A phenylalanine on a helix, with leucines and isoleucines for neighbours, is the landmark of this binding site. It belongs to an HMG box domain-containing protein from the fungus Diversispora, and the binder is a 114-residue nanobody. Every structure and outcome here is a prediction from modelled complexes, and none has been measured.

The target, which may be one domain of the full protein: MDLQTRANNLLINLNIHPPPNIENVINSKNFKKSSRRHGNYTGFKLLRFNVANKSKLLGENNPFIISKISNFLWENSTKREKSEYIDLAKRIKALLRNKKMTIP

The starting nanobody, numbered sequentially rather than by an antibody scheme: QVQLVESGGGLVQVGGSLRLSCVVSGSIRYIVAMGWYRQAPGKRREMVADINFLDSTKYAGSVKGRFTISRDNAKKTSYLQMNNVKPEDTGVYYCRLLVKPIYWGQGTQVTVSS

Backbone model:
Amino acid sequence: MDLQTRANNLLINLNIHPPPNIENVINSKNFKKSSRRHGNYTGFKLLRFNVANKSKLLGENNPFIISKISNFLWENSTKREKSEYIDLAKRIKALLRNKKMTIP
Amino acid sequence: QVQLVESGGGLVQVGGSLRLSCVVSGSIRYIVAMGWYRQAPGKRREMVADINFLDSTKYAGSVKGRFTISRDNAKKTSYLQMNNVKPEDTGVYYCRLLVKPIYWGQGTQVTVSS
């Protein structure tokens, strides 16, 4: 199956709205690994994070496909849907700044 | 369940213009990639135009410069703008969703008359 067909089929099957719970983000391995580099989280970066995780569950790990899919999904999300990701980013930043986040 | 419905076909004079529409309905949120195909009487169904999810387009040589494919994800619709039509453009035009499994529309007749 070619790259375009894989991307098209993934887009049909992905459901990335609403964003994940804040607990699922902060407890993930990828989040814990890169908190220093991700001190400036954006709504798009969180959408991409969710796309990557859900794509993996559907058997797709190619970072080029994930990047293209994430750009497409962000561009085609409504203002409200984008704001939900932006709000999640603000809440994560507040948690990290307060240094009250518990890491299991 | 996904359904594709073509519209906008009909009679058009040589050199004229016609715009076909393909509305996608059902449990699909995004029109990611679409194709338009045509079948003339007694001939095989042939590709006319494709558009992928990055808006990159591909055209059959016989229609290049005359036809334009586009899509509108908000309306879940693909368009085929047919300009400067020729008698050889006569046929049934089908839209296709470029995913697996394959989804086809029912077709819309385009007839070019002199």

That phenylalanine is the target's F72, which joins A7, L11, I12, I69 and L73 in a hydrophobic patch spread across helices. Polar residues such as D2, Q4, T5, N8 and K68 lie around it. Each candidate makes one substitution in the template, the best design so far, and is compared with it.

Q: Would F53E, in the binder's CDR2, help or hurt the interaction with the target?

A: Hurt, the prediction says. The binder's F53 rests against the target's A7, L11, K68 and F72. With glutamate there, the model cannot place the binder reliably. A carboxylate is costly to bury among greasy side chains, and the nearby lysine apparently does not compensate.

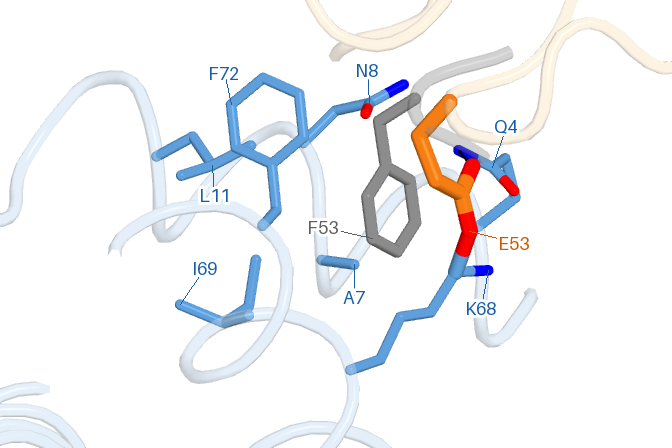
F53E beside the target's L11, K68 and F72, with the old side chain in gray, the new one in orange and target residues in blue. Dashes in these pictures mark polar contacts in a single prediction; a bond that most other predictions lack is treated as absent in the text.

Q: After F53D, does the binder bind the target more or less avidly?

A: Less avidly, by prediction. Aspartate brings the same charge on a shorter side chain, and again no dependable pose emerges. It probably cannot replace the ring's contact with the target's L11 and F72.

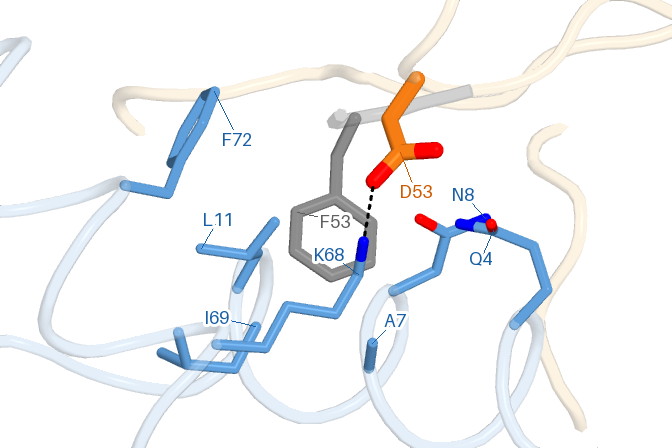
F53D with the target's A7, L11, K68 and F72.

Q: Is F53G expected to be affinity-enhancing or affinity-reducing?

A: Expected to be reducing. Glycine removes the ring without adding a charge, and the binder's placement is still uncertain. That suggests the phenylalanine's own packing matters, beyond any penalty for burying an acid.

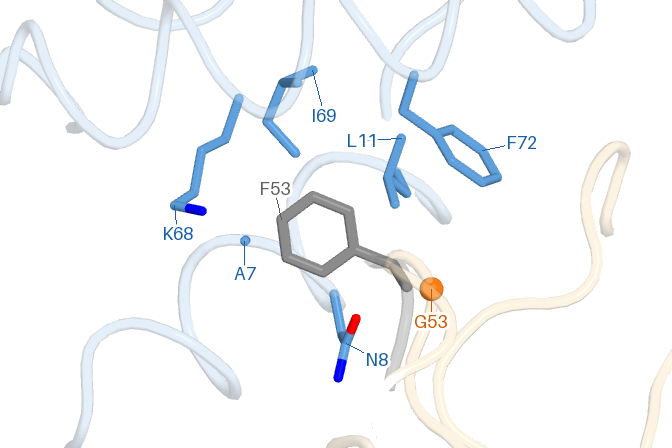
F53G near the target's A7, L11, I69 and F72.

Q: What verdict would you give Y30D, in CDR1, for binding the target?

A: Unfavourable; predicted binding goes down. The binder's Y30 lies against the target's F72, L73 and N76. Aspartate leaves the model without a settled complex, plausibly because a small charged group is a poor cover for this mostly nonpolar surface.

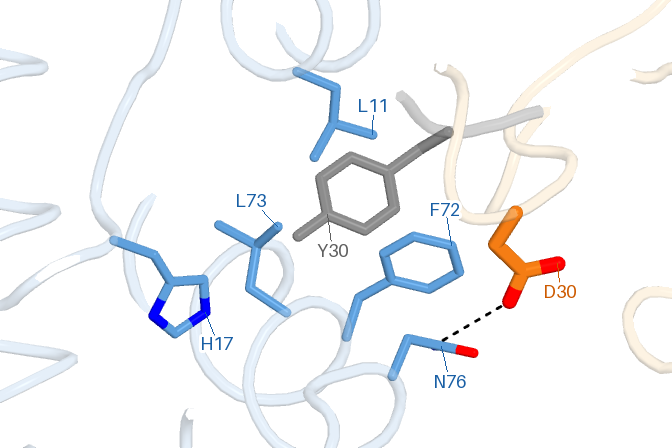
Y30D with the target's F72, L73 and N76.

Q: Is binding gained or reduced with Y30S?

A: Reduced, in the model. Serine keeps a hydroxyl but lacks the ring that reaches the target's F72 and L73, and no trustworthy pose results. The tyrosine's value probably lies in its broad aromatic face.

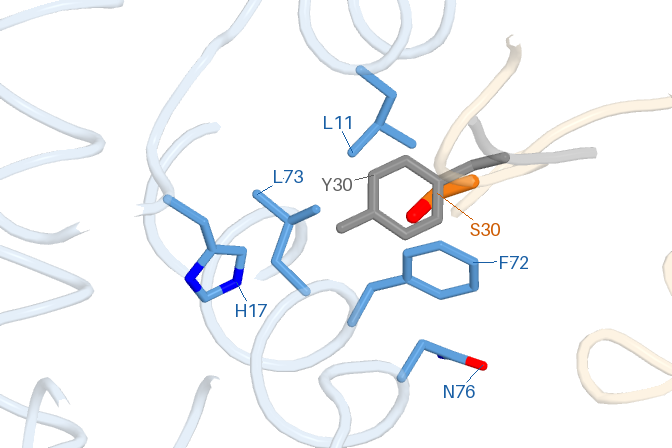
Y30S beside the target's L11, F72 and L73.

Q: Would Y30W help or hurt the interaction?

A: Neither, really; predicted binding is about the same. Tryptophan keeps an aromatic surface where tyrosine meets the target's F72, L73 and N76, which may be why it is tolerated. Its pose is too uncertain to confirm those contacts, though, and the starting design remains the template.

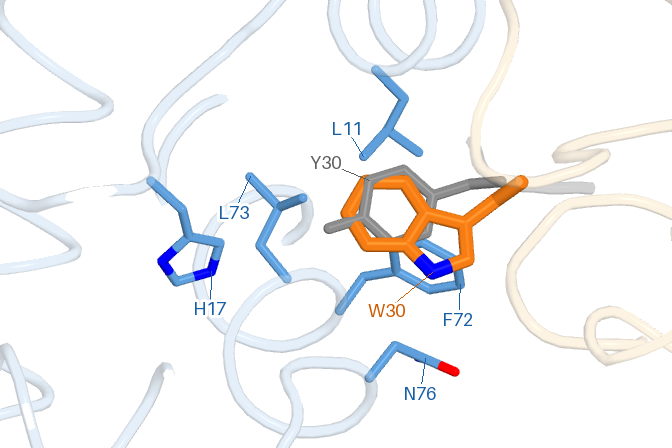
Y30W among the target's H17, F72, L73 and N76.

Q: After L98I, in CDR3, is binding more or less avid?

A: Much more avid, the model suggests. The binder's L98 makes a backbone hydrogen bond to the target's N8, whereas I98 only grazes I12, and the whole nanobody shifts. Its N52 now hydrogen-bonds to N8, its S56 forms a backbone hydrogen bond with Q4, and its V32 reaches I12. In exchange, V32 leaves the target's F72, F53 leaves K68 and V99 leaves N8.

The isoleucine's own contact hardly explains so large a gain. Branching close to the backbone may reshape CDR3 and let the other loops sit better. L98I is carried forward as the new template.

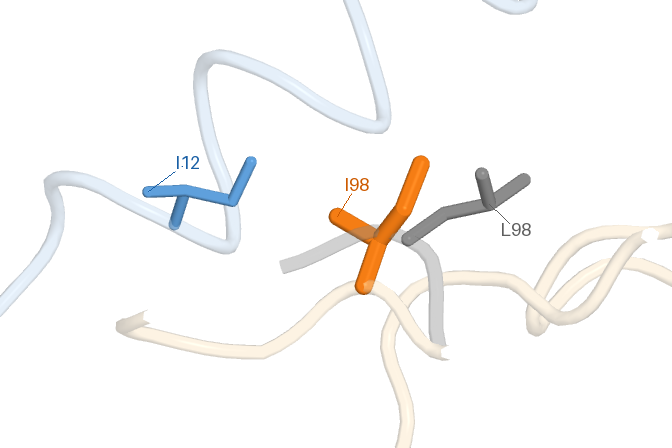
L98I near the target's I12, with the old binder laid onto the new pose.

Q: Is I31M, in CDR1, expected to enhance or reduce affinity?

A: Expected to reduce it sharply. Isoleucine and methionine both just skim the target's F72, yet the pose moves. The binder's N52 loses its bond to the target's N8 and S56 lets go of Q4, while I98 and V99 pick up contacts around N8 and I12. Residue 31 may act indirectly, bracing the loop between Y30 and V32.

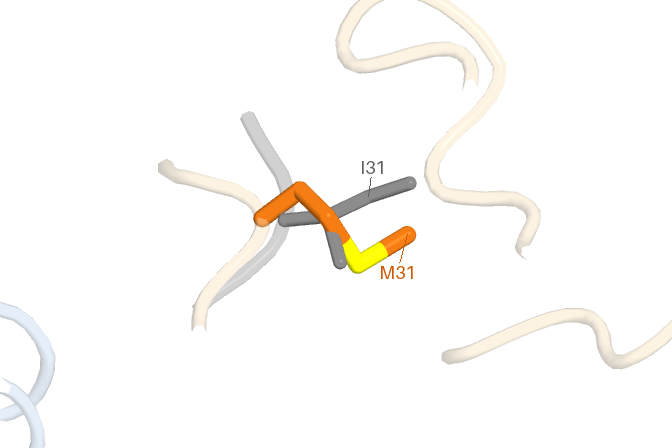
I31M, with no target residue close enough to be drawn.

Q: What is the verdict on I31V?

A: Strongly unfavourable; computed binding goes down. Valine is only one carbon smaller and has the same faint contact with the target's F72. Still, the binder shifts, losing the bonds from N52 to N8 and from S56 to Q4, while its F53 returns to K68. Direct contacts do not account for this, so isoleucine's exact shape may matter within the nanobody.

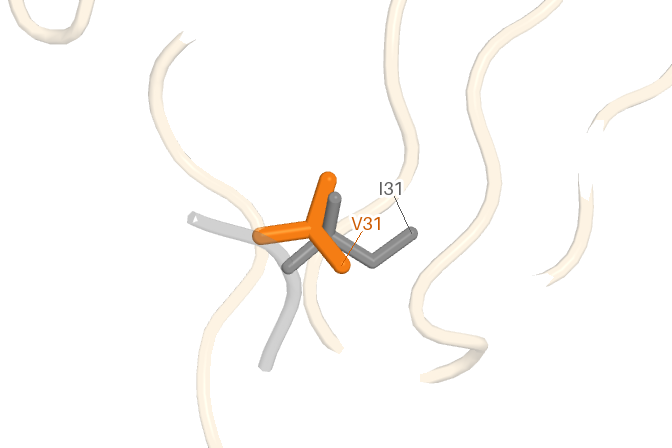
I31V, with no target residue near enough to appear.

Q: Is binding gained or reduced with Y30G?

A: Greatly reduced, as modelled. In the current template, the binder's Y30 covers the target's L11, F72 and L73. Glycine offers them no side chain and makes the loop more flexible, and the model finds no convincing arrangement. As with aspartate and serine, losing the ring is the likely cost.

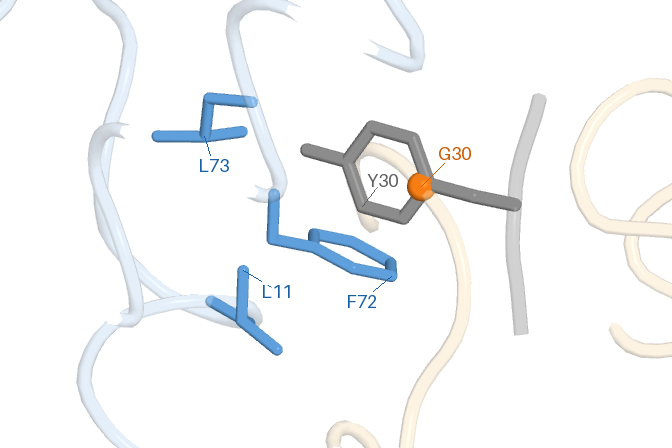
Y30G with the target's L11, F72 and L73.

Q: Would D50Q, in CDR2, help or hurt?

A: It is predicted to hurt badly. The binder's D50 hydrogen-bonds to the target's Q4, but the longer, neutral glutamine holds no lasting contact. The binder slides, with N52 losing the target's N8, F53 losing L11 and V32 moving from I12 to F72. A short acceptor seems to suit the spacing to Q4.

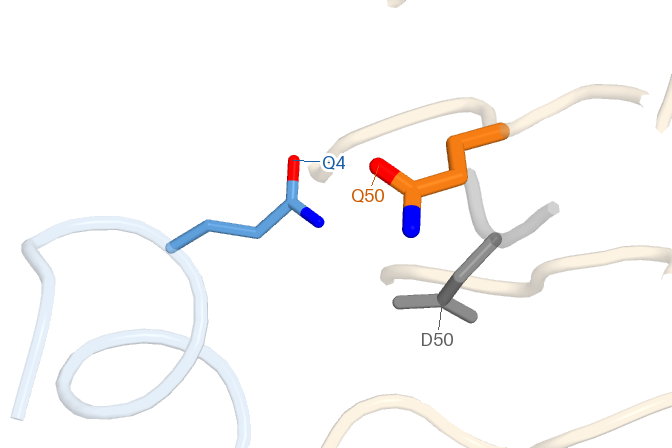
D50Q beside the target's Q4.

Q: After L54D, also in CDR2, does the binder hold on more or less avidly?

A: Far less avidly, according to the prediction. The binder's L54 leans on the target's K68, and aspartate turns that contact into a salt bridge. But the pose changes, separating the binder's N52 from N8, V32 from I12 and F53 from I69. An exposed ion pair often earns little, and leucine may fit better along the lysine's hydrocarbon stem.

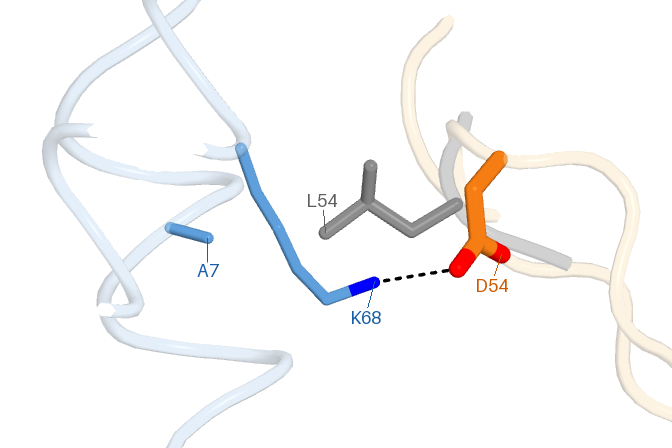
L54D with the target's A7 and K68.

Q: Is F53M expected to be affinity-enhancing or affinity-reducing?

A: Expected to be strongly reducing. The template's F53 spans the target's A7, L11, I69 and F72. Methionine keeps A7 and I69 and adds K68, but misses L11 and F72. The binder also moves, and its N52 and S56 lose their hydrogen bonds. A flexible chain appears unable to fill the space as a flat ring does.

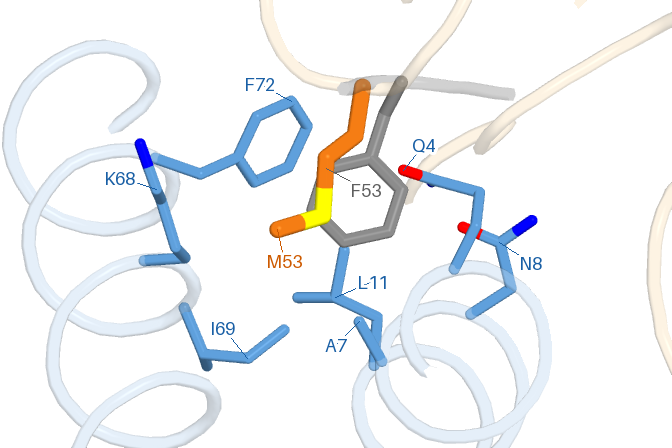
F53M among the target's A7, L11, K68, I69 and F72.

Q: What verdict would you give L54K?

A: Very unfavourable; predicted binding drops. The new lysine still lies against the target's K68, as leucine does, but puts two positive charges close together. In the shifted pose, the binder's N52 loses Q4 and N8, and F53 trades I69 for K68. Repulsion may contribute, but since aspartate also fares badly, losing leucine's uncharged fit is the likelier common cause.

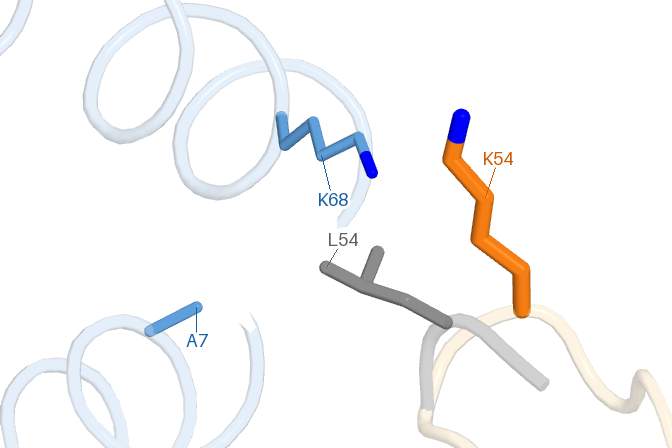
L54K next to the target's A7 and K68.

Q: Is binding gained or reduced with V32L, in CDR1?

A: Heavily reduced, the model predicts. The binder's V32 nestles against the target's N8, L11 and I12. Leucine is also hydrophobic, yet it yields no reliable complex. There is probably too little room for a longer side chain so close to the helix.

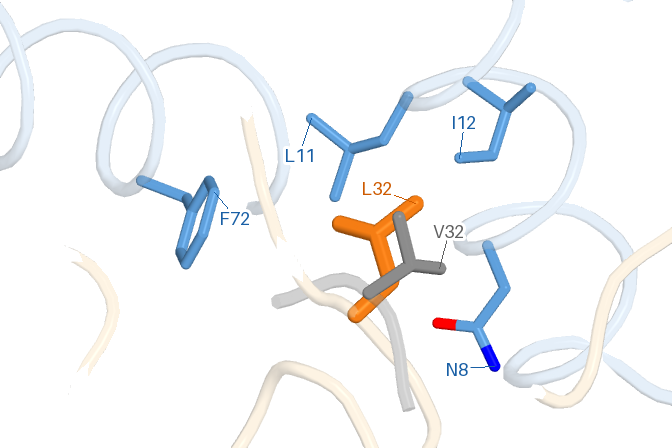
V32L with the target's N8, L11, I12 and F72.

Q: Would F53L help or hurt the interaction?

A: Hurt, and by a wide predicted margin. Leucine touches the target's K68 and F72 but gives up A7, L11 and I69. As the binder repositions, its N52 leaves Q4 and N8, and its V32 leaves I12. Like methionine, leucine seems to have the right greasiness but too little breadth to span the patch.

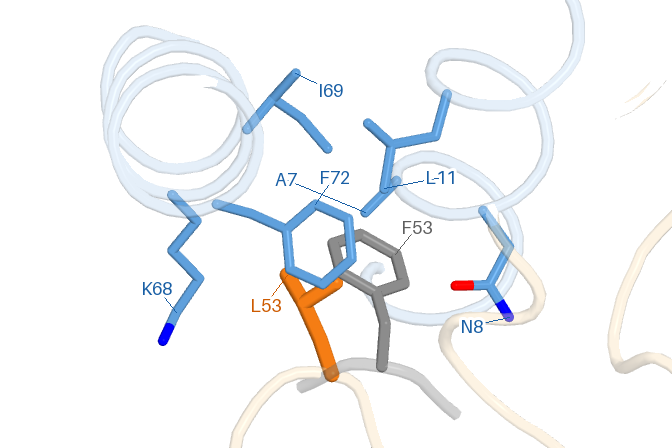
F53L near the target's L11, K68, I69 and F72.

Q: After K58R, in CDR2, is binding more or less avid?

A: More avid, it seems from the model. Arginine keeps what the binder's lysine has: a salt bridge with the target's D2, packing against Q4 and a hydrogen bond to T5. Nearby, the binder's S56 gains a hydrogen bond to Q4. The flat guanidinium group, with its extra donors, may hold this polar cluster more steadily. K58R joins L98I in the template.

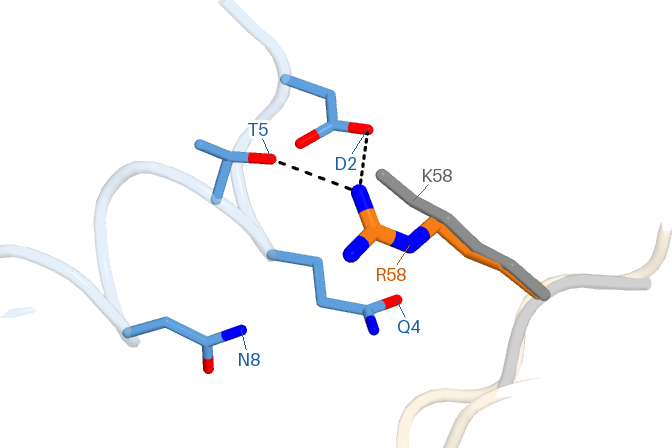
K58R with the target's D2, Q4, T5 and N8.

Q: Is L54W expected to enhance or reduce affinity?

A: Expected to reduce it substantially. Tryptophan lies on the target's K68 just as leucine does, but the binder is displaced. Its Y30 loses the target's L11, and the bonds from D50 to Q4 and N52 to N8 break. Acidic, basic and bulky replacements all disturb the pose, which points to a need for something uncharged and leucine-sized.

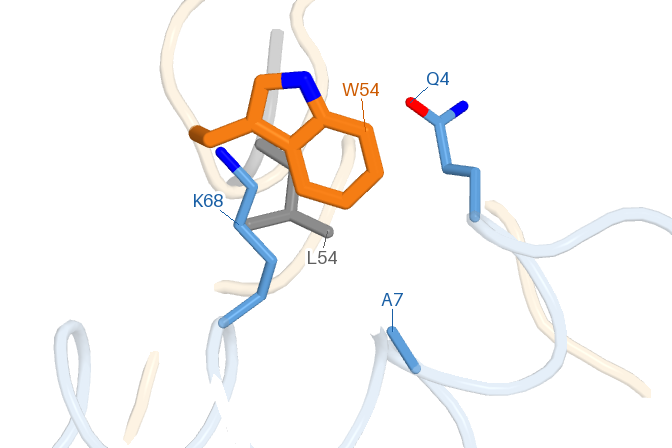
L54W beside the target's Q4, A7 and K68.

Q: What is the verdict on V99T, in CDR3?

A: Favourable; predicted binding goes up. Threonine keeps valine's shape but swaps a methyl for a hydroxyl, and both only brush the target's I12. The new contact comes next door, where the binder's K100 hydrogen-bonds to the backbone of the target's L14. Threonine may nudge the loop into place, though its own contacts do not show how. The substitution is kept.

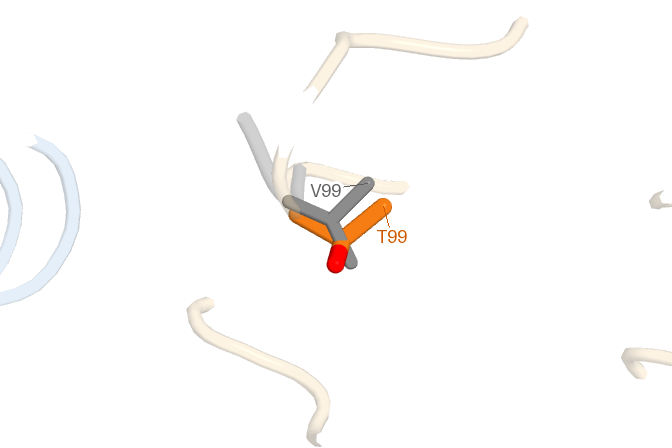
V99T, with no target residue close enough to be shown.

The best design combines L98I, K58R and V99T. It is predicted to bind far better than the starting nanobody, and its interface is modelled with confidence.

The final sequence: QVQLVESGGGLVQVGGSLRLSCVVSGSIRYIVAMGWYRQAPGKRREMVADINFLDSTRYAGSVKGRFTISRDNAKKTSYLQMNNVKPEDTGVYYCRLITKPIYWGQGTQVTVSS

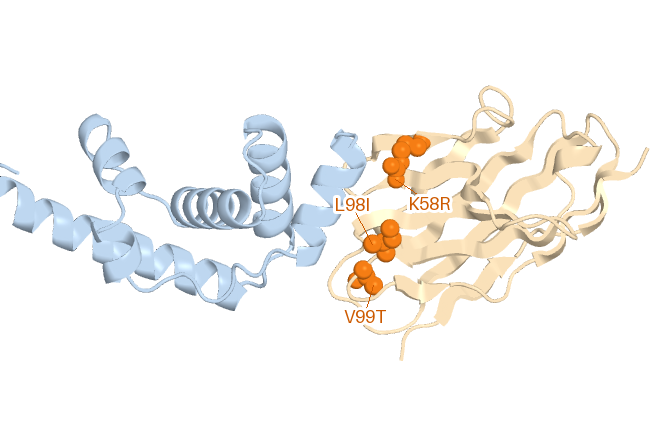
The whole final complex, with the target in pale blue, the binder in pale orange and the side chains that differ from the start as orange spheres.

So what does this target want? The predictions favor two aromatic side chains on its hydrophobic patch: phenylalanine at binder position 53, spanning the target's A7, L11, I69 and F72, and tyrosine at 30, covering L11, F72 and L73. Tryptophan at 30 looks tolerable in the starting design, though its pose is uncertain. Around the rings, the models prefer a compact valine at 32, leucine at 54 against the target's K68, and isoleucine at 31, despite its minimal contact.

At the polar edge, they favor a network from CDR2. The binder's D50 and S56 bond to the target's Q4, N52 bonds to N8, and R58 engages D2, Q4 and T5. In CDR3, the branched I98 and T99 seem to help mainly by positioning other residues, with I98 resting on the target's I12 and K100 reaching I12, L14 and N15. The binder's R29 also keeps a salt bridge with the target's E81, though no candidate tests it.

The predictions argue against giving up either ring, placing charge or bulk at 54, lengthening 32 or 50, and altering 31. Above all, they disfavor changes that move the binder out of its seat: the loss of the bond from its N52 to the target's N8 recurs among the weakest candidates, even when new contacts form elsewhere.